Designing a minibinder for hydroxymyristoyl-ACP dehydratase

A phenylalanine on a target strand sits where a strand and a helix of the binder meet. The target is hydroxymyristoyl-ACP dehydratase from Pseudonocardiaceae, possibly a single domain of it, and its partner is an 88-residue minibinder. All structures and outcomes here are computed, not measured.

Target sequence: MSFYVDPADPVFAGHYPGFPIMPGLFVLDHVTAALPGHRVIGLDRAKFVRPVFPGDTLTVETDLTAEEDHVRCAAKVSTGAGTVAEFKLRLVTT

Starting binder: GPAEEFAGAGTFEVDFPPEDPAALRRRVRRRLLRYARSERARELVEELVRYYRGVAEQQAILASFLQSVHWLPERFNLEGFAELVLRR

Predicted complex (target, then binder):
């Protein structure tokens, strides 16, 4: 699933002037949007490899493993420049 | 451009819970203090470190804050960043 990073997003004016990059929470929000039918109940690990810049297109790839009382998710976020972030999440179905 | 300014920043990763939260707080303080040029700016660093401690149980918010502090630009505006973070 892919998401365009709008250069006009007002967050870039404050994060950071002269060096606009997407905050980590916004990157995670895109992962959540790529997981319909699930709700994130925990984050076990976050890895940030390189910044996400205005005008990037984010591609989210997920690998889900069912557990007894939740779903484990390995999420990888990439752009044309390669991997930008990885997350280990715990989910429940909704 | 922004990609060229990034060239010195490496990969950042954190497990939850963090293995050594006090070490992370000290690292955050040290990085922010590089940009503090006044007594007021040093007070803002302490407020930001207090914010970090206060959100430690909010894993996604903590990850985002640590990512932000890891990739600080050369001309970082500490006062502006503090306003962004502390006015949530």
């Amino acid at each position: 699933m892919s998401f365009y990073v709008d250069p006009a997003d007002p967050v870039f004016a404050g994060h950071y002037p002269g060096f606009p990059i997407m905050p980590g929470l916004f990157v995670l929000d895109h992962v959540t949007a790529a997981l319909p039918g699930h709700r994130v109940i925990g984050l076990d690990r976050a890895k940030f490899v390189r910044p996400v810049f205005p005008g990037d297109t984010l591609t989210v790839e997920t690998d889900l493993t069912a557990e007894e009382d939740h779903v484990r998710c390995a999420a990888k976020v990439s752009t044309g420049a390669g991997t930008v972030a990885e997350f280990k999440l715990r989910l429940v179905t909704t | 451009g922004p990609a060229e300014e990034f060239a010195g920043a490496g990969t950042f990763e954190v497990d939850f819970p963090p293995e050594d939260p006090a070490a992370l707080r000290r690292r955050v303080r040290r990085r922010l203090l590089r940009y503090a040029r006044s007594e007021r700016a040093r007070e803002l660093v302490e407020e930001l470190v207090r914010y970090y401690r206060g959100v430690a149980e909010q894993q996604a918010i903590l990850a985002s804050f640590l990512q932000s502090v890891h990739w600080l630009p050369e001309r970082f505006n500490l006062e502006g960043f503090a306003e962004l973070v502390l006015r949530r």

That phenylalanine is target Phe48. The binder's first strand pairs with the target from Asp44 to Phe48, while its third helix and nearby loops cover the target stretch from His15 to Leu25. Every change is made to the working design, the best binder so far.

1. Problem: What's the predicted binding verdict on Ser64→Leu/Pro73→Leu? Solution: Unfavorable, with much weaker binding expected. Binder Ser64, in the third helix, hydrogen-bonds to the backbone of target Gly24 and Leu25, while the binder's loop residue Pro73 rests against target Tyr16 and Phe19. The variant cannot be placed reliably. Leucine has no hydroxyl and may crowd the target backbone, though the proline change could also contribute.

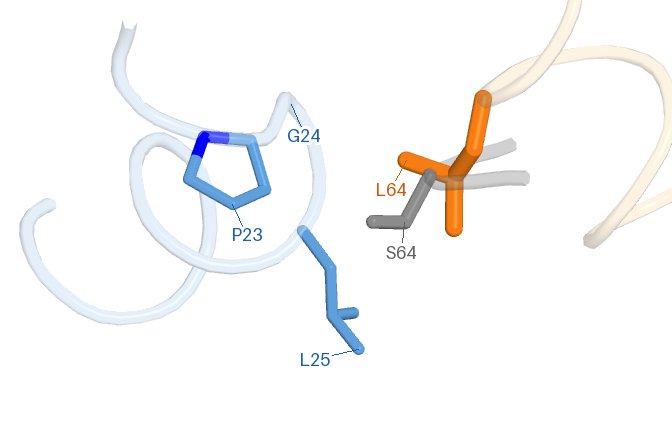
Ser64→Leu beside target Pro23, Gly24 and Leu25, with the old side chain gray, the new one orange and target residues blue. Dashes in these pictures mark polar contacts in a single prediction; some don't hold up in repeat predictions, and the text doesn't count them.

2. Problem: If Thr11→Phe/Phe16→Tyr is made, does predicted binding suffer? Solution: Yes, it suffers badly. Binder Thr11, just before the first strand, touches target Lys47 and Val49. Binder Phe16 lies against target Leu43 and Asp44, with a backbone hydrogen bond to the latter. No dependable complex emerges, perhaps because the ring at 11 or the hydroxyl at 16 lacks room.

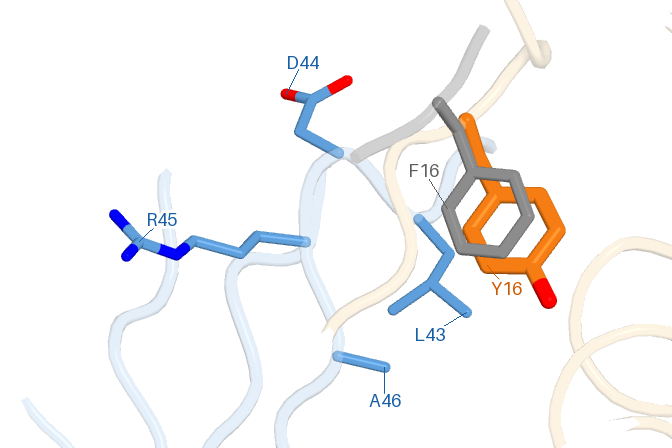
Phe16→Tyr beside target Leu43, Asp44, Arg45 and Ala46.

3. Problem: Does Val55→Pro/Gln59→Glu/Trp71→Arg represent an improvement in modelled binding? Solution: No, a large regression. Binder Gln59 hydrogen-bonds to the backbone of target Leu43, and binder Trp71 covers target Ile21 and Phe48 through Pro51. Binder Val55 has no lasting contact, but proline could distort the helix carrying all three. The new arrangement is uncertain, and that distortion or either new charge might be responsible.

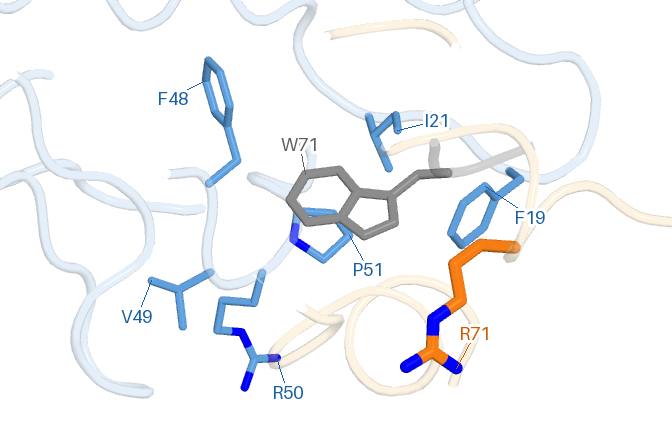
Trp71→Arg, overlaid on the earlier design's pose, among target Phe19, Ile21 and Phe48 through Pro51.

4. Problem: Is Pro2→Ser/Phe12→Leu/Phe76→His predicted to improve on the working design? Solution: No, it is a step backward. In the binder's loops, Ser2 keeps proline's contact with target Phe19 but loses target Phe53, and His76 only grazes target Tyr16, where phenylalanine rests firmly. Binder Leu12 preserves the backbone bond to target Phe48. Contacts also shift at binder Ser68 and Trp71, and no single cause stands out.

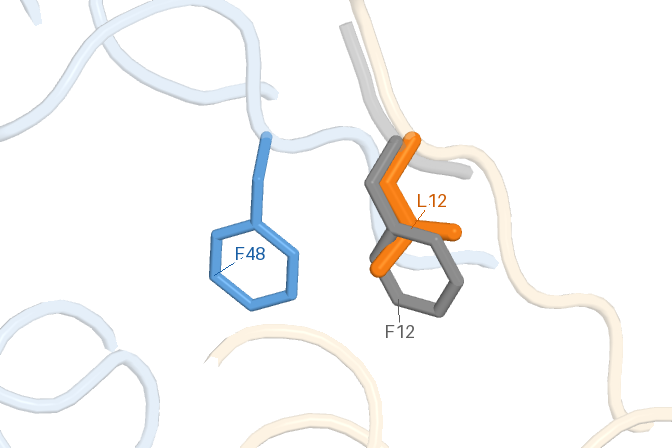
Phe12→Leu beside target Phe48.

5. Problem: Does Ala23→Asp/Gln59→Phe/Ser64→Ala disrupt the predicted association? Solution: Yes, severely. Position 23, in the binder's first helix, has no steady target contact either way. Binder Phe59 still touches target Leu43, and binder Ala64 target Leu25, but their hydrogen bonds to the target backbone are gone. Binder Ser68 also lets go of target His15 and Tyr16. Nonpolar contact seems a poor substitute for the bonds at 59 and 64.

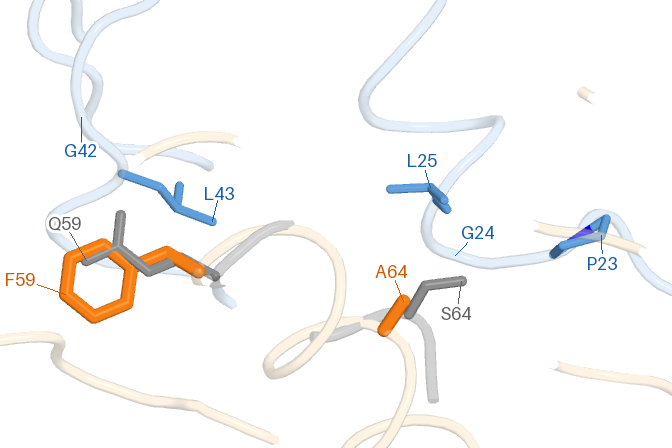
Ser64→Ala/Gln59→Phe with target Pro23, Gly24, Leu25, Gly42 and Leu43.

6. Problem: Does Gln59→Leu/Ser64→Ala/Trp71→Val confer improved recognition of the target? Solution: No, predicted recognition worsens sharply. Binder positions 59 and 64 again keep some packing but lose their hydrogen bonds. The small valine at 71 merely brushes target Phe19, giving up tryptophan's broad coverage around target Pro51. Both kinds of loss plausibly matter.

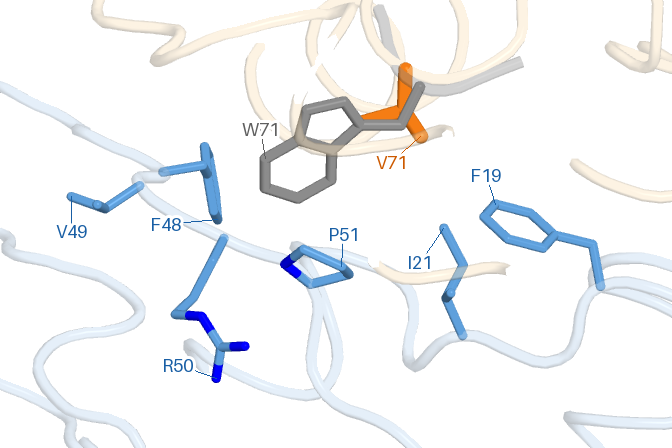
Trp71→Val among target Phe19, Ile21 and Phe48 through Pro51.

7. Problem: What's the computed binding verdict on Ser68→Arg/Phe76→Asn? Solution: Indifferent, with no real change, so the working design stays. Binder Arg68 only skims target His15, losing serine's hydrogen bond there, and binder Asn76 gives up the packing on target Tyr16. Meanwhile binder Phe6 gains target Ile21 and Phe53, and binder Val85 gains target Leu25. Either these gains compensate or the lost contacts matter little.

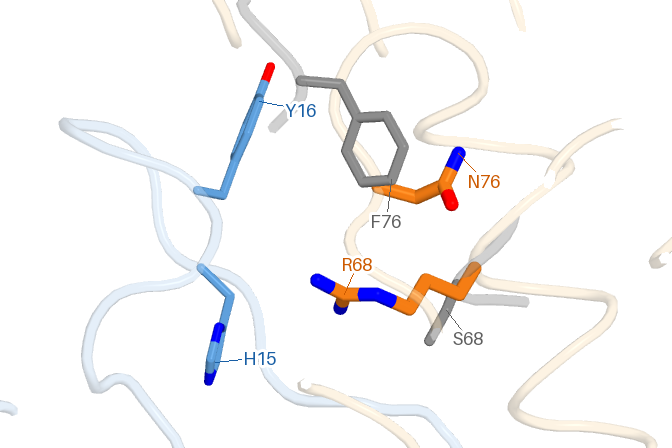
Ser68→Arg/Phe76→Asn with target His15 and Tyr16.

8. Problem: If Glu5→Ile/Ala63→Glu/Gln67→Tyr is made, is binding expected to suffer? Solution: Yes, greatly. In the binder's third helix, Gln67 hydrogen-bonds to the backbone of target Met22 and leans on target Phe48, while Ala63 sits just within reach of target Leu43, Ala46 and Phe48. Binder Glu5 has no stable contact. The variant has no convincing placement, possibly because a charge and a bulky ring fit poorly beside this nonpolar patch.

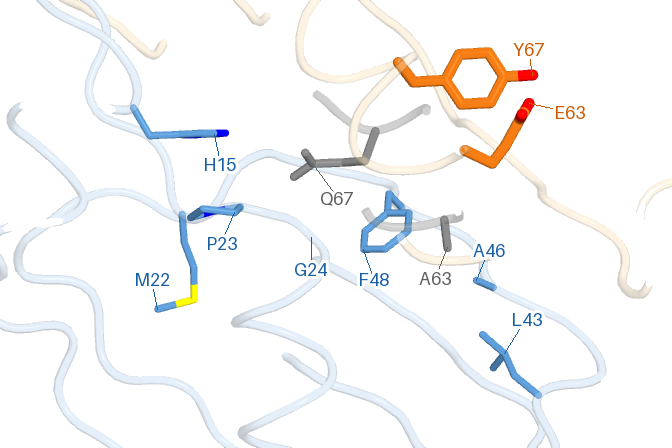
Gln67→Tyr/Ala63→Glu near target Met22, Leu43, Ala46 and Phe48.

9. Problem: Does Gln59→Leu/Ser64→Leu represent an improvement in predicted binding? Solution: No, a steep regression. Neither leucine side chain can supply the original hydrogen bonds to the backbone of target Leu43, Gly24 and Leu25, and the modelled complex is unreliable. With nothing else changed, at least one of these helix positions evidently matters, whether through polarity or size.

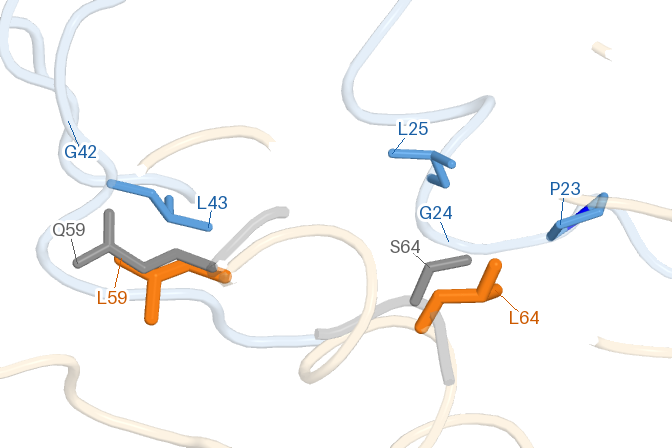
Ser64→Leu/Gln59→Leu with target Pro23, Gly24, Leu25, Gly42 and Leu43.

10. Problem: Would you expect Glu5→Ala/Phe16→Tyr to improve on the working design? Solution: No, the prediction is a long step backward. Binder Glu5 lies in a loop without a steady target partner, so suspicion falls on tyrosine, which design 2 shares. Its hydroxyl may be unwelcome where phenylalanine meets target Leu43 and Asp44, although there is no trustworthy structure to confirm this.

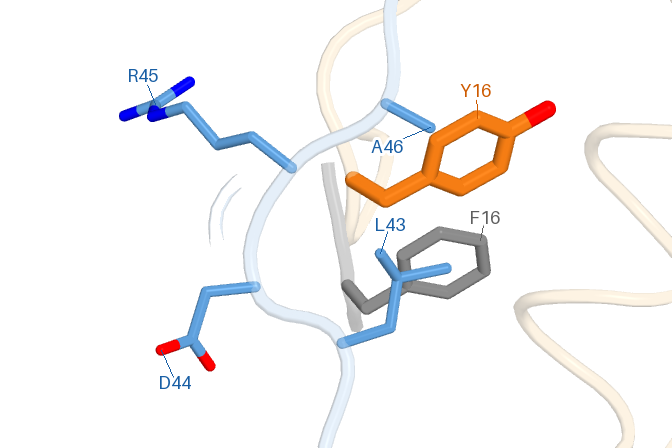
Phe16→Tyr along the target strand from Leu43 to Ala46.

11. Problem: Does Glu5→Asp/Phe12→Leu/Asp15→His disrupt association with the target? Solution: No, predicted association is about the same, and the changes are not kept. Binder position 5 remains unengaged, and binder Leu12 retains the backbone bond to target Phe48. Histidine at 15 trades a salt bridge with target Arg45 for packing, while binder Arg75 picks up target Phe19. That bridge appears dispensable, perhaps because binder Glu13 also pairs with the same arginine.

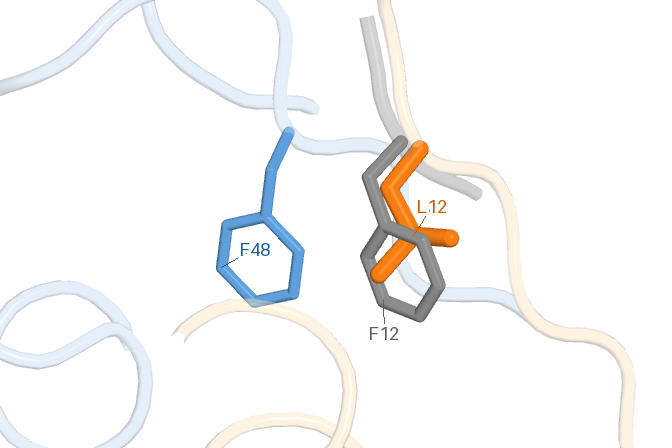
Phe12→Leu next to target Phe48.

12. Problem: Does Phe16→Tyr/Gln59→Met/Ser64→Glu confer improved recognition? Solution: No, computed recognition is far worse. Tyrosine again replaces the ring beside target Leu43, methionine lacks the amide that bonds to that residue's backbone, and glutamate brings length and charge where serine fits against target Gly24. Any of these could explain why the binder finds no reliable seat.

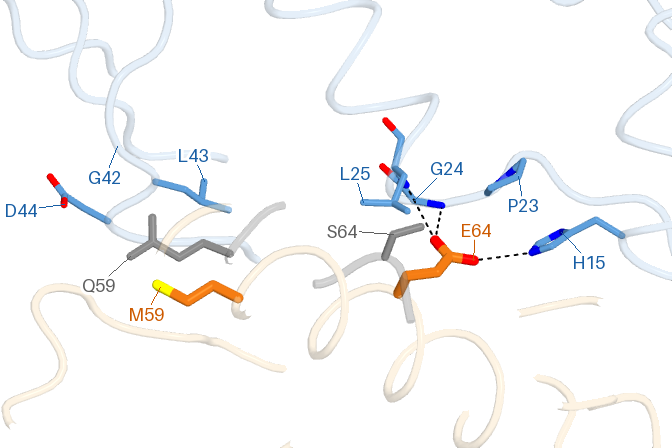
Ser64→Glu/Gln59→Met near target His15, Gly24, Leu25, Leu43 and Asp44.

13. Problem: What's the binding verdict on Thr11→Val/Gln67→Ala/Trp71→Ser? Solution: Unfavorable, with far weaker predicted binding. Valine resembles the threonine beside target Lys47 in shape, but the helix changes remove the amide that bonds to target Met22 and the ring that covers target Phe48 through Pro51. These truncations are the likelier cause, though the new contacts cannot be established.

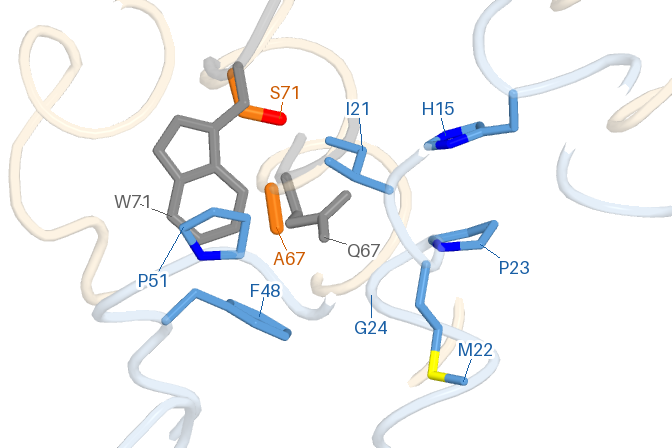
Trp71→Ser/Gln67→Ala near target Ile21, Met22, Phe48 and Pro51.

14. Problem: If Phe6→Ile/Phe16→Glu/Ala60→Trp is made, does modelled binding suffer? Solution: Yes, heavily. The binder's loop residue Phe6 normally touches target Phe19 and Pro51. Glutamate at 16 would put a negative charge near target Asp44, and tryptophan may overfill the space where the helix's Ala60 lightly meets target Leu25, Leu28 and Leu43. With no credible complex, these explanations remain open.

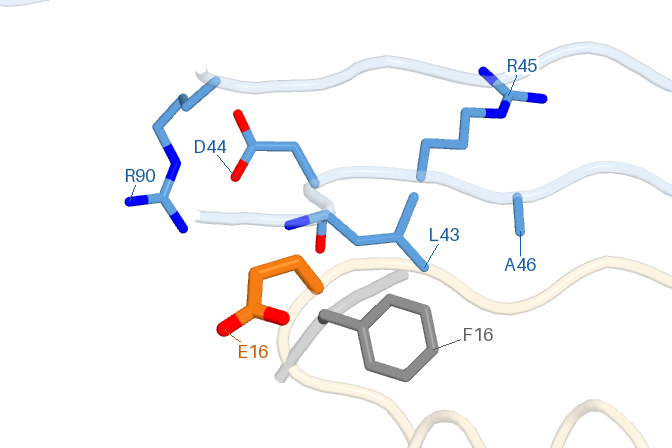
Phe16→Glu with target Leu43 through Ala46 and Arg90.

15. Problem: Does Ser68→Trp/Trp71→Ala represent an improvement in expected binding? Solution: No, a major regression. The helix loses the hydroxyl that bonds to target His15 and the ring against target Pro51, and its placement becomes doubtful. A tryptophan one turn earlier apparently cannot stand in. Since design 7 tolerates arginine at 68, losing binder Trp71 is the stronger suspect.

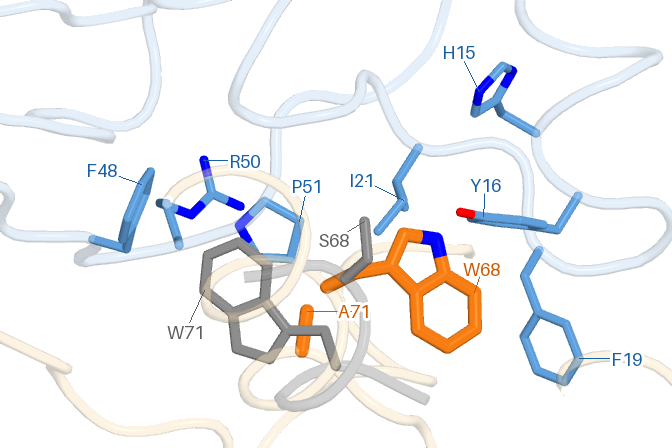
Trp71→Ala/Ser68→Trp near target His15, Tyr16, Phe48 and Pro51.

16. Problem: Is Phe12→Ala/Phe16→Ile/Leu72→Ala predicted to improve on the working design? Solution: Yes, an improvement, and all three changes carry forward. Binder Ala12 and Ile16 keep the backbone bonds to target Phe48 and Asp44, although the ring's packing at 16 disappears. In the loop after the third helix, Ala72 touches target Tyr16 and Phe19, where leucine reaches only the tyrosine. Binder Gln59 adds packing on target Gly42 and a hydrogen bond to target Asp44, and binder Pro18 meets target Arg90, while binder Thr11 and Ser68 shed some contacts. Smaller side chains may let the binder settle differently, but no one change can take the credit.

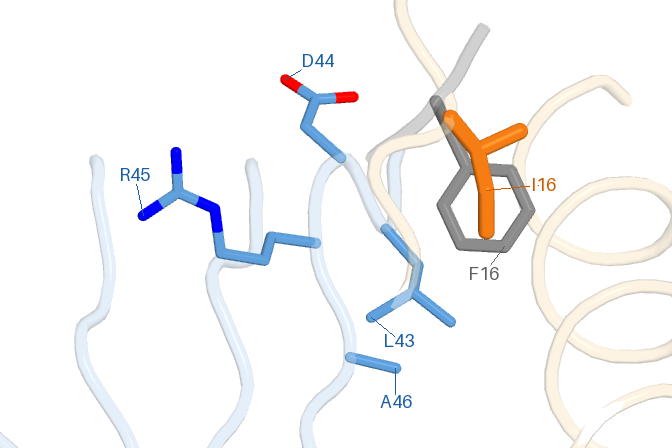
Phe16→Ile beside target Leu43, Asp44, Arg45 and Ala46.

17. Problem: Does Ala12→Met/Ile16→Phe disrupt the predicted association? Solution: No, association is promoted, and this becomes the working design. Binder Met12 adds packing on target Phe48 to its backbone bond. The restored binder Phe16 again lies against target Leu43 and Asp44, while the contacts just gained by binder Pro18 and Gln59 vanish. Fuller packing along the strand probably helps, though the two contributions cannot be separated.

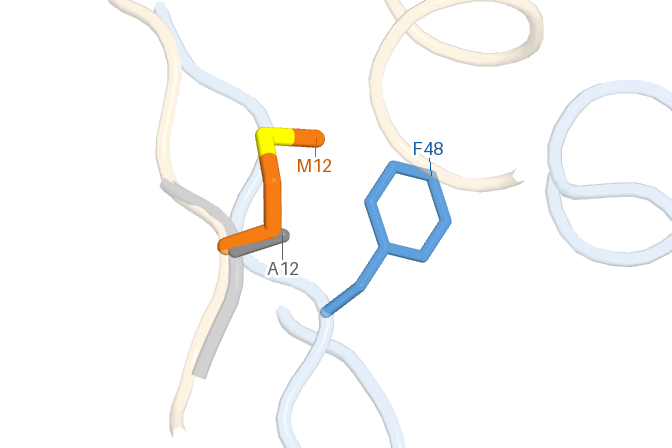
Ala12→Met beside target Phe48.

Design 17 is the best overall, with a confidently modelled interface and far better predicted binding than the start. Its net changes are Phe12→Met/Leu72→Ala.

Final binder: GPAEEFAGAGTMEVDFPPEDPAALRRRVRRRLLRYARSERARELVEELVRYYRGVAEQQAILASFLQSVHWAPERFNLEGFAELVLRR

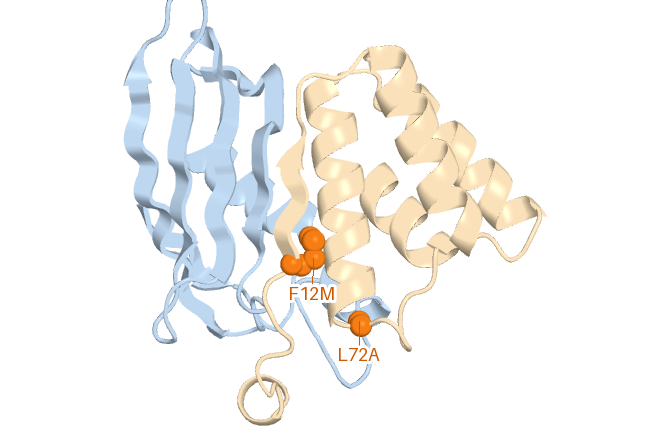
The final complex, with the target pale blue, the binder pale orange and the side chains that differ from the start as orange spheres.

So what does this target want? The predictions favor a binder strand whose backbone at 12, 14 and 16 pairs with target Phe48, Ala46 and Asp44, with an acidic side chain facing target Arg45. They favor nonpolar residues at 12 and 16, best of all methionine with phenylalanine, accompanied by a small alanine at 72 against target Tyr16 and Phe19.

On the binder's third helix, they favor Gln59, Ser64 and Gln67 for hydrogen bonds to the target backbone, and the broad ring of Trp71 over target Phe48 through Pro51. Binder positions 15, 68 and 76 appear more forgiving. Although the evidence comes from combined changes, the predictions advise against tyrosine or glutamate at 16, bulk or charge at 60 and 63, proline within the helix, and replacing its backbone-binding side chains or its tryptophan.